Editing a minibinder against a hemerythrin-like protein

A phenylalanine lay at the heart of the site, on a helix that also carried a lysine and a glutamate, beside a second helix bearing an arginine, isoleucines and a leucine. This surface belonged to the target, a hemerythrin-like domain-containing protein from Candidatus Pelagibacteraceae.

Target sequence: MTTILEFMSVDHDRLDNKIRMYSIEKLVDIEQAESIFLSFKDELERHIIWEEDILFPVFEKKTGIKDGGPTSVMRMEHNQIKNHLQEIKRKLHTKKIQGPCKEEVALFKVLESHNQKEENILYPGIDNLTNEQEKEQMIKQMSLNK

Starting minibinder, 71 residues: MTVEEMIRILEKTDPEDSLLADAFFVALFDKAMETGSSKDKEDARKLGRFIMKRFPDPFLKERIRKRLAKL

Co-folded model of the target and the binder:
Amino acid sequence: MTTILEFMSVDHDRLDNKIRMYSIEKLVDIEQAESIFLSFKDELERHIIWEEDILFPVFEKKTGIKDGGPTSVMRMEHNQIKNHLQEIKRKLHTKKIQGPCKEEVALFKVLESHNQKEENILYPGIDNLTNEQEKEQMIKQMSLNK
Amino acid sequence: MTVEEMIRILEKTDPEDSLLADAFFVALFDKAMETGSSKDKEDARKLGRFIMKRFPDPFLKERIRKRLAKL
Repeated sequence: MTTILEFMSVDHDRLDNKIRMYSIEKLVDIEQAESIFLSFKDELERHIIWEEDILFPVFEKKTGIKDGGPTSVMRMEHNQIKNHLQEIKRKLHTKKIQGPCKEEVALFKVLESHNQKEENILYPGIDNLTNEQEKEQMIKQMSLNK
Repeated sequence: MTVEEMIRILEKTDPEDSLLADAFFVALFDKAMETGSSKDKEDARKLGRFIMKRFPDPFLKERIRKRLAKL
């Protein structure tokens, strides 16, 4: 049986590899780097939709905790992540990325901490609150929602 | 790209910008795990030590420590 932690961690690893590819490709081919970043942004935002539309509501309903709880913190961090992604996209499109970009540094820092909290706390919490059938249903919905 | 070239690039990188260092280390670690060679393992260890000295990011340091333990 696949757990929520296992399913989501595989996707975190895939996204981590894509942003790493972006950082290396920036040294060689900025147009290819932009293409990789746009794919990363789209796929990360889809990952966020899985969380906000499928996973977080299950946690919130089963615990009764929504405002001031861990999913509220994650939603706030999702807004920060989306803002950084949009600014990096704009700078790539207008060719204004020259060397270190503070939005990339900020994105990487918030994303590292964010993903760690999900993998260590939130995803295991959702796994503990759900049975096998519920997990299978959530994973099916995420797999169909590309 | 050689470990020496990676280090030269990282010496010119802002220590607060951990992403490229992370990417270079993963590339050398993956190669060492694929080949199993003593040279590739030593290259990964050399880069890992350099990054941990220069880059303050605690998440990067922890990921490097965990990977080096597997070599």

All structures and changes in binding described here were computed, and none was measured.

Below, target residues are labelled as such, and all others belong to the binder. At the start, the binder's second helix laid L19, L20, A23 and F24 across target I19, R20, S23, I24, L27 and F108, while D22 formed a salt bridge with target R20. In the preceding loop, E16 paired with target K109, and the fourth helix brought F59 and R63 against target E112. Each step edited the best design so far, called the baseline, and was compared with it.

Step 1 was D17E+S18I+F59Y. Loop residue D17 had touched target V105, S18 had rested on target F108, and F59 had covered target E112, S113 and Q116. The combination was predicted to be advantageous and became the baseline. E17 now reached target P100, I18 met target V105, and Y59 lay on target K109 and E112. D57 also replaced E16 as the salt-bridge partner of target K109. With so much rearranged, no single edit could take the credit.

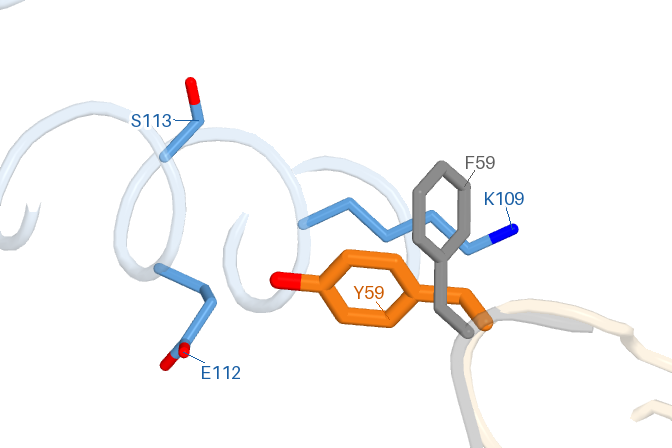
F59Y near target K109, E112 and S113, with the old binder laid onto the new pose, the old side chain gray, the new one orange and target residues blue. Each close-up shows one of several predicted models, with close polar atoms joined by dashes; the text follows the consensus of the predictions, so the two can differ.

Step 2, I9V+E16N+R63M, changed a first-helix contact with target L27, a loop contact with target P100 and the salt bridge to target E112. It was predicted to be damaging, and the baseline stood. V9 and N16 only grazed the target, while M63 still lay against target E112. Methionine has no charge to offer a glutamate, so the lost pairing and thinner packing probably both contributed.

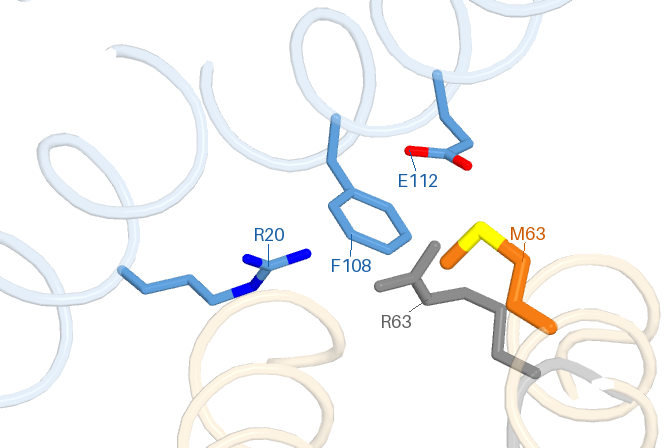
R63M among target R20, F108 and E112.

Step 3 tried E16D+L20F, where E16 had touched target P100 and L20 had nestled against target I24 and L27. The pair was predicted to be severely damaging and was dropped. No reliable bound arrangement emerged. A rigid aromatic ring may have fitted poorly in the leucine's place, though the shorter loop side chain could also have mattered.

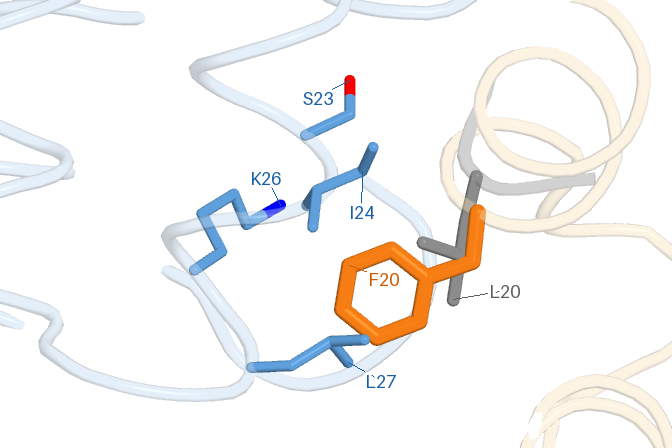
L20F beside target S23, I24 and L27, with the variant laid onto the earlier pose.

Step 4 was E17Q+D22E+A23F. E17 had contacted target P100, D22 had brushed target R20, and A23 had sat against target R20 and I24. Predicted to be highly damaging, these edits were discarded. The binder adopted a different pose, with F23 on target S23, P100, E104 and F108, and Q17 hydrogen-bonded to target Q116. A plausible reading was that the alanine's space could not hold a large ring.

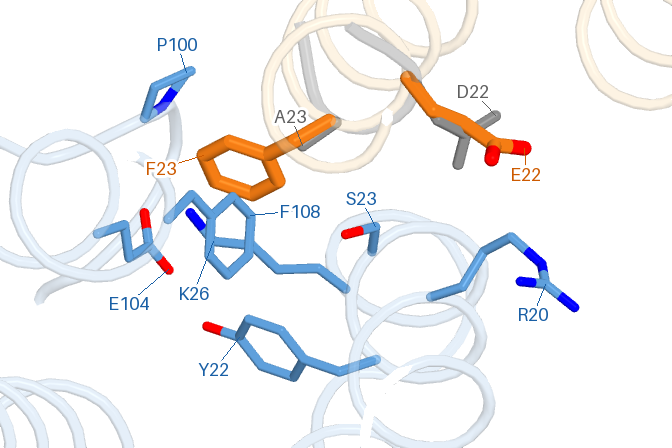
A23F+D22E with target R20, S23, P100 and F108, the old binder laid onto the new pose.

In step 5, E17D+L19T+F24L altered the loop contact with target P100, the leucine on target E104 and F108, and the ring on target I24 and L27. The result was predicted to be very damaging and was not kept. The binder could not be placed with confidence, perhaps because shrinking two hydrophobic side chains left its second helix too little surface to bury.

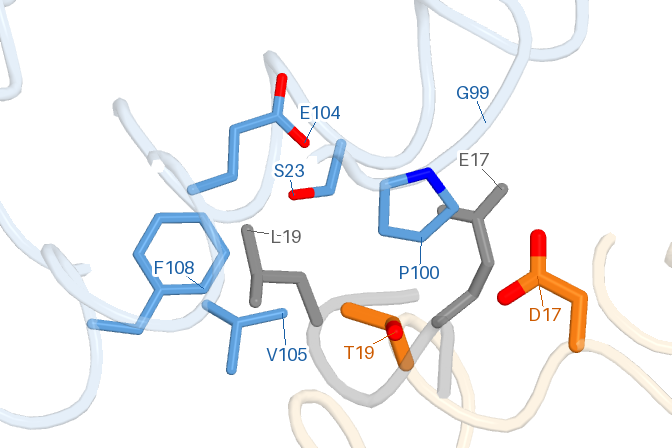
L19T+E17D near target S23, P100, E104 and F108.

Step 6 made E16V+E17Q+F24V. Both glutamates had touched target P100, and F24 had lain over target I24 and L27. This set was predicted to be strongly damaging, leaving the baseline unchanged. There was no dependable pose to inspect. The loop had lost two negative charges and the helix an aromatic ring, and either loss might have been responsible.

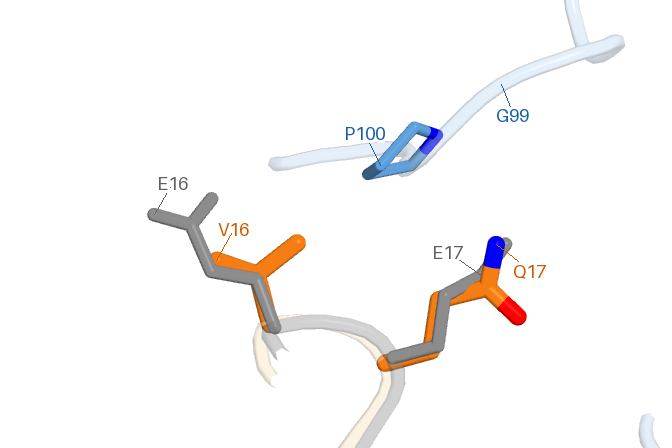
E17Q+E16V beside target G99 and P100.

Step 7 introduced A27Q+Y59L. A27, on the second helix, had made no lasting contact, while Y59 had rested on target K109 and E112. The edits were predicted to be advantageous, and both were carried forward. Q27 just reached target I24, and L59 settled on target E112 and Q116. Elsewhere, E16 regained its salt bridge with target K109, and L19 its contact with target I19. Leucine may have suited the hydrocarbon stems of its polar neighbours, letting the whole binder sit better.

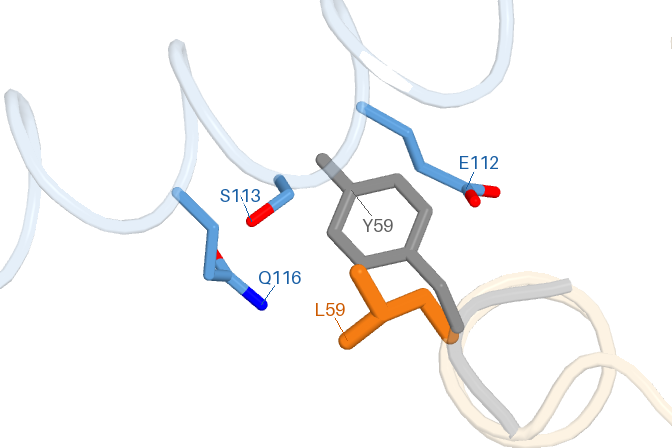
Y59L against target E112, S113 and Q116, with the old binder laid onto the new pose.

Step 8 was E16D+E17D+L19T. In the new baseline, E16 paired with target K109, E17 touched target P100 and V105, and L19 sat among target I19, S23 and F108. The variant was set aside, its edits predicted to be severely damaging. Its pose was uncertain. Aspartate reaches less far than glutamate, and threonine is smaller, more polar and less suited to helices than leucine, so all three contacts may have suffered.

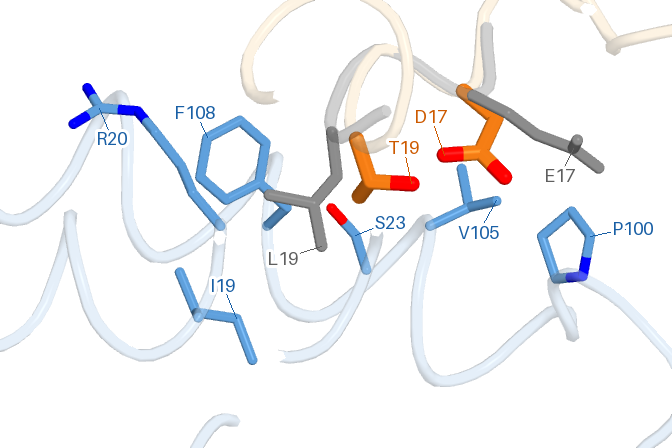
L19T+E17D near target I19, P100, V105 and F108, with the variant laid onto the earlier pose.

Step 9 combined L19T+D22E+L59S. L19 and D22 had both touched target F108, D22 had paired with target R20, and L59 had leaned on target E112 and Q116. The predicted effect was highly damaging, and the baseline stayed. No convincing complex formed in the model, possibly because small polar side chains had replaced leucines on both contacting helices.

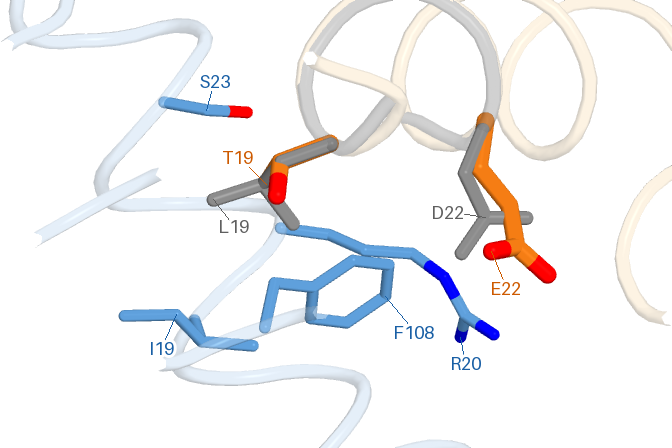
L19T+D22E among target I19, R20, S23 and F108, with the variant placed on the earlier pose.

Step 10, E16R+A23D+R67W, replaced the partner of target K109, the alanine against target R20 and I24, and a fourth-helix arginine near target R20. It was predicted to be very damaging and was rejected. The binding geometry remained unresolved. Any relief of repulsion at position 67 was probably outweighed by facing a lysine with arginine, or by forcing a charge into the alanine's narrow space.

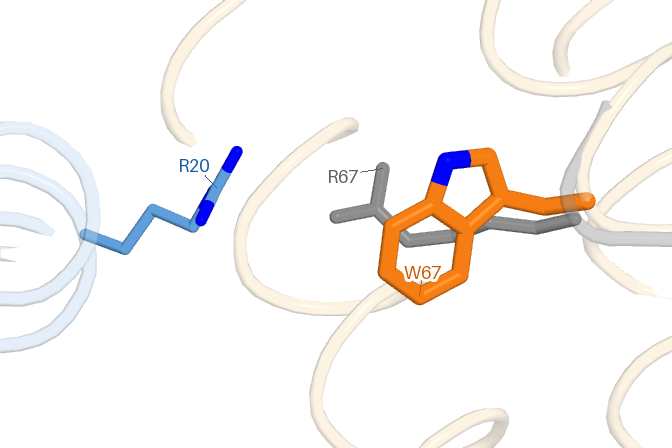
R67W near target R20, with the variant laid onto the earlier pose.

Step 11 tested D22Y+V26E+L59H. D22 and V26 had both lain against target R20, and L59 against target E112 and Q116. Together the edits were predicted to be strongly damaging, so none was kept. Y22 touched target R20 and F108 and hydrogen-bonded to target D16. E26 touched target R20 without replacing the lost salt bridge, and H59 made no stable contact. The new hydrogen bond apparently could not repay those losses.

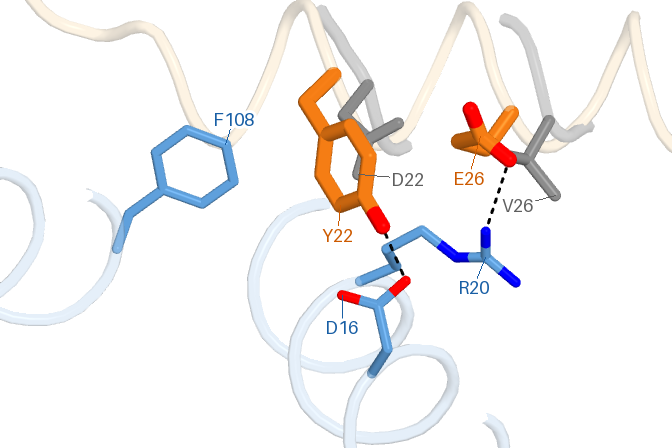
D22Y+V26E with target D16, R20 and F108.

Step 12 applied D57K+L59T+R63Y around target E112, which had faced a like charge in loop residue D57, packed against L59 and paired with R63. The change was predicted to be severely damaging and went no further. K57 did form a salt bridge with target E112, but T59 and Y63 scarcely met the target, and E16 lost its pairing with target K109. The new bridge seemed a poor exchange for the existing packing and charge pairs.

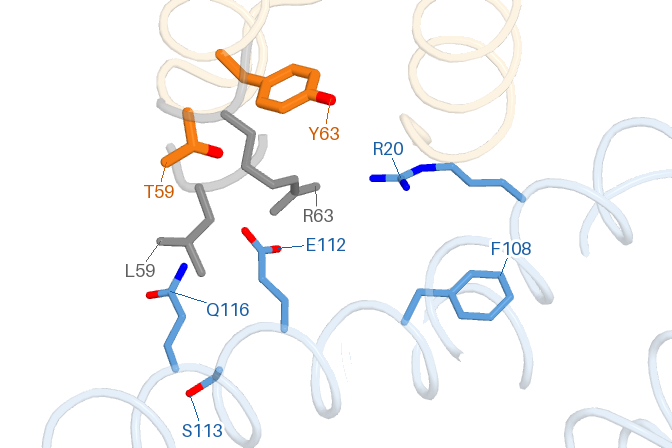
L59T+R63Y near target R20, F108, E112 and Q116.

Step 13 was L20V+Q27R. L20 had spanned target S23, I24 and L27, while Q27 had skimmed target I24. The prediction was that the pair would be damaging, and the baseline held. V20 reached only target L27, R27 made no closer contact, and the E16 salt bridge disappeared. Valine was probably too short to cover the leucine's patch.

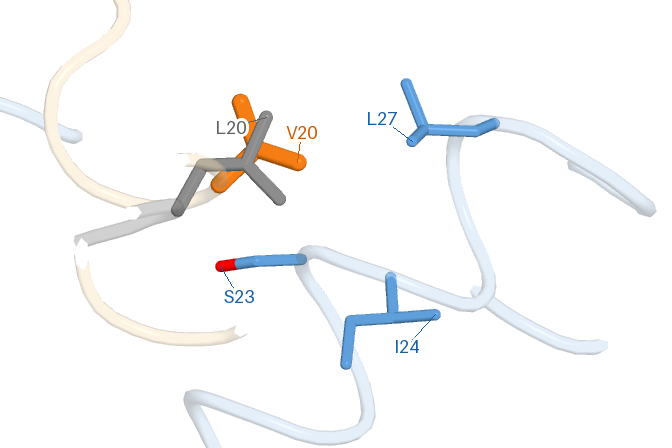
L20V against target S23, I24 and L27.

Step 14 made M6K+I18S+D57N. M6, on the first helix, had no persistent contact, I18 had touched target F108, and D57 had sat near the like charge of target E112. This set was predicted to be advantageous and became the baseline. K6 stayed out of the interface, the restored S18 still touched target F108, and N57 hydrogen-bonded to target E112. Q27 also packed more fully against target I24. Turning repulsion into a hydrogen bond with a similarly sized amide was the likeliest explanation, although that edit was never tested alone.

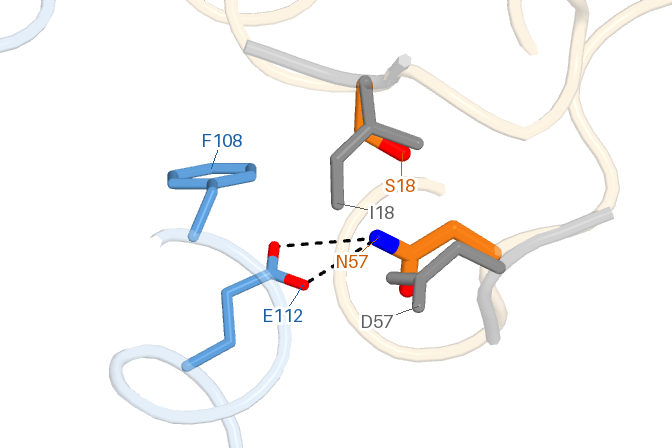
I18S+D57N beside target F108 and E112.

In step 15, E17D+A23E+L60D changed the loop contact with target P100 and V105, the alanine on target R20 and I24, and a fourth-helix leucine that grazed target E112. The edits were predicted to be highly damaging and were abandoned. No trustworthy pose resulted. Glutamate may have crowded position 23, while aspartate at 60 could have repelled target E112 or unsettled the binder's fold.

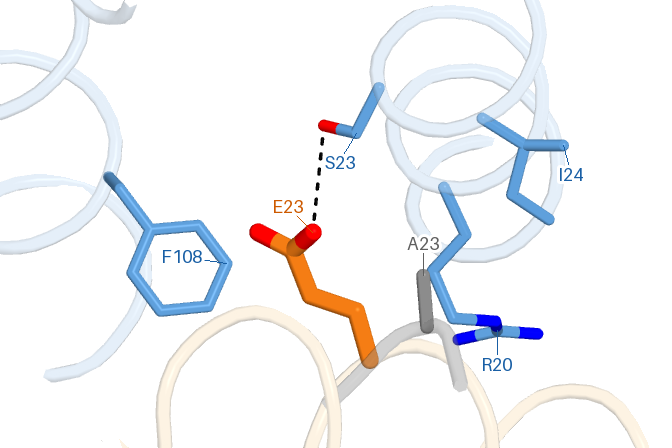
A23E among target R20, S23, I24 and F108.

Step 16 tried E17R+N57S, where E17 had lain on target P100 and V105 and N57 had hydrogen-bonded to target E112. The pair was predicted to be very damaging and was not adopted. R17 kept both loop contacts, but S57 lost the hydrogen bond and S18 left target F108. These modest changes did not fully explain so large a drop, and the charge reversal may have added to it.

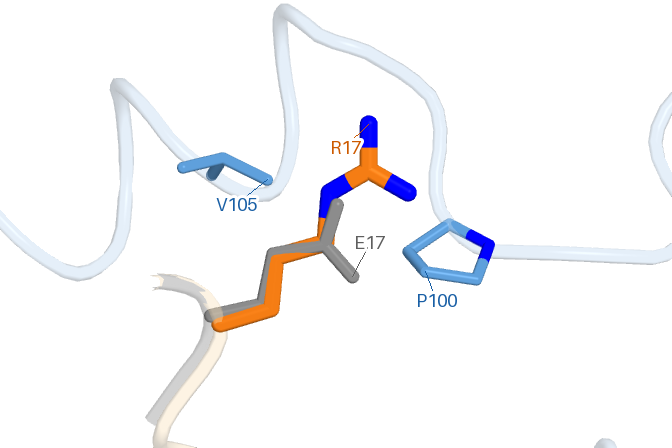
E17R beside target P100 and V105.

Step 17 was L19F+L20F+F24L. L19 had fitted among target I19, R20, S23 and F108, while L20 and F24 had shared target I24 and L27. The exchange was predicted to be strongly damaging, and the baseline remained. The variant had no well-defined placement. All three side chains were still hydrophobic, which suggested that this patch depended on shape as well as oiliness.

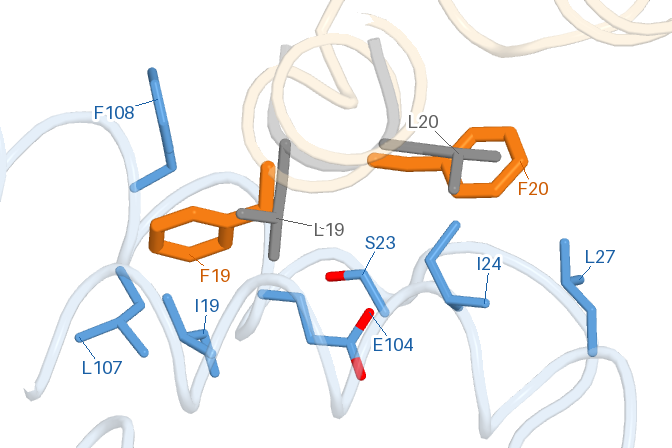
L19F+L20F near target I19, S23, I24, L27 and F108.

Step 18 introduced D22S+A23R+R63H. D22 and R63 had formed salt bridges with target R20 and E112 respectively, and A23 had touched target R20 and I24. These edits were predicted to be severely damaging and were left behind. No pose could be assigned reliably. Removing both charged partners while putting a bulky positive side chain beside target R20 probably spoiled both fit and charge balance.

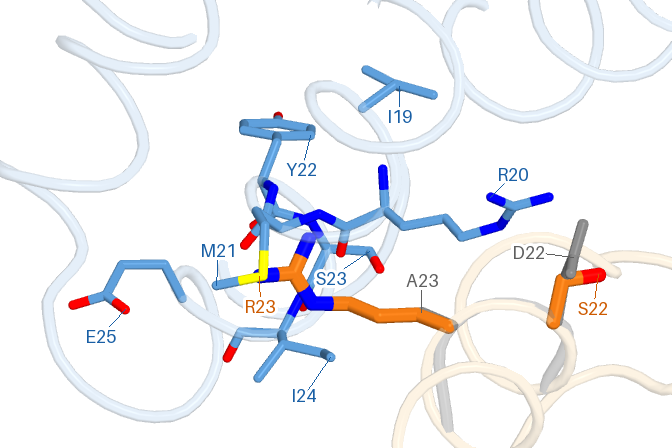
A23R+D22S near target R20, S23 and I24, with the variant laid onto the earlier pose.

The best design came from step 14. It differed from the start by M6K+D17E+A27Q+D57N+F59L, a combination predicted to be strongly advantageous, and its interface was modelled with confidence.

Final sequence: MTVEEKIRILEKTDPEESLLADAFFVQLFDKAMETGSSKDKEDARKLGRFIMKRFPNPLLKERIRKRLAKL

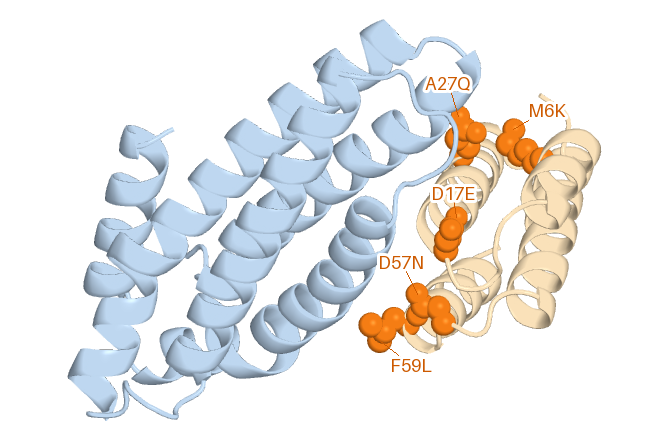
The final complex, with the target pale blue, the binder pale orange and side chains that differ from the start as orange spheres.

The predictions favored a binder whose second helix carried the interface: leucine at 19 between target I19 and F108, leucine at 20 and phenylalanine at 24 over target I24 and L27, and a small alanine at 23 against target R20 and I24. Around this core, they favored salt bridges from E16 to target K109, D22 to target R20 and R63 to target E112. The preferred rim had glutamate at 17 on target P100 and V105, glutamine at 27 on target I24, a neutral amide at 57 bonded to target E112, and leucine at 59 against target E112 and Q116.

The predictions argued against bulk or charge at 23, resizing the hydrophobic side chains at 19, 20 and 24, placing serine, threonine or histidine at 59, and giving up the salt bridges at 22 and 63. Because every edit came with others, these preferences remained inferences from combinations.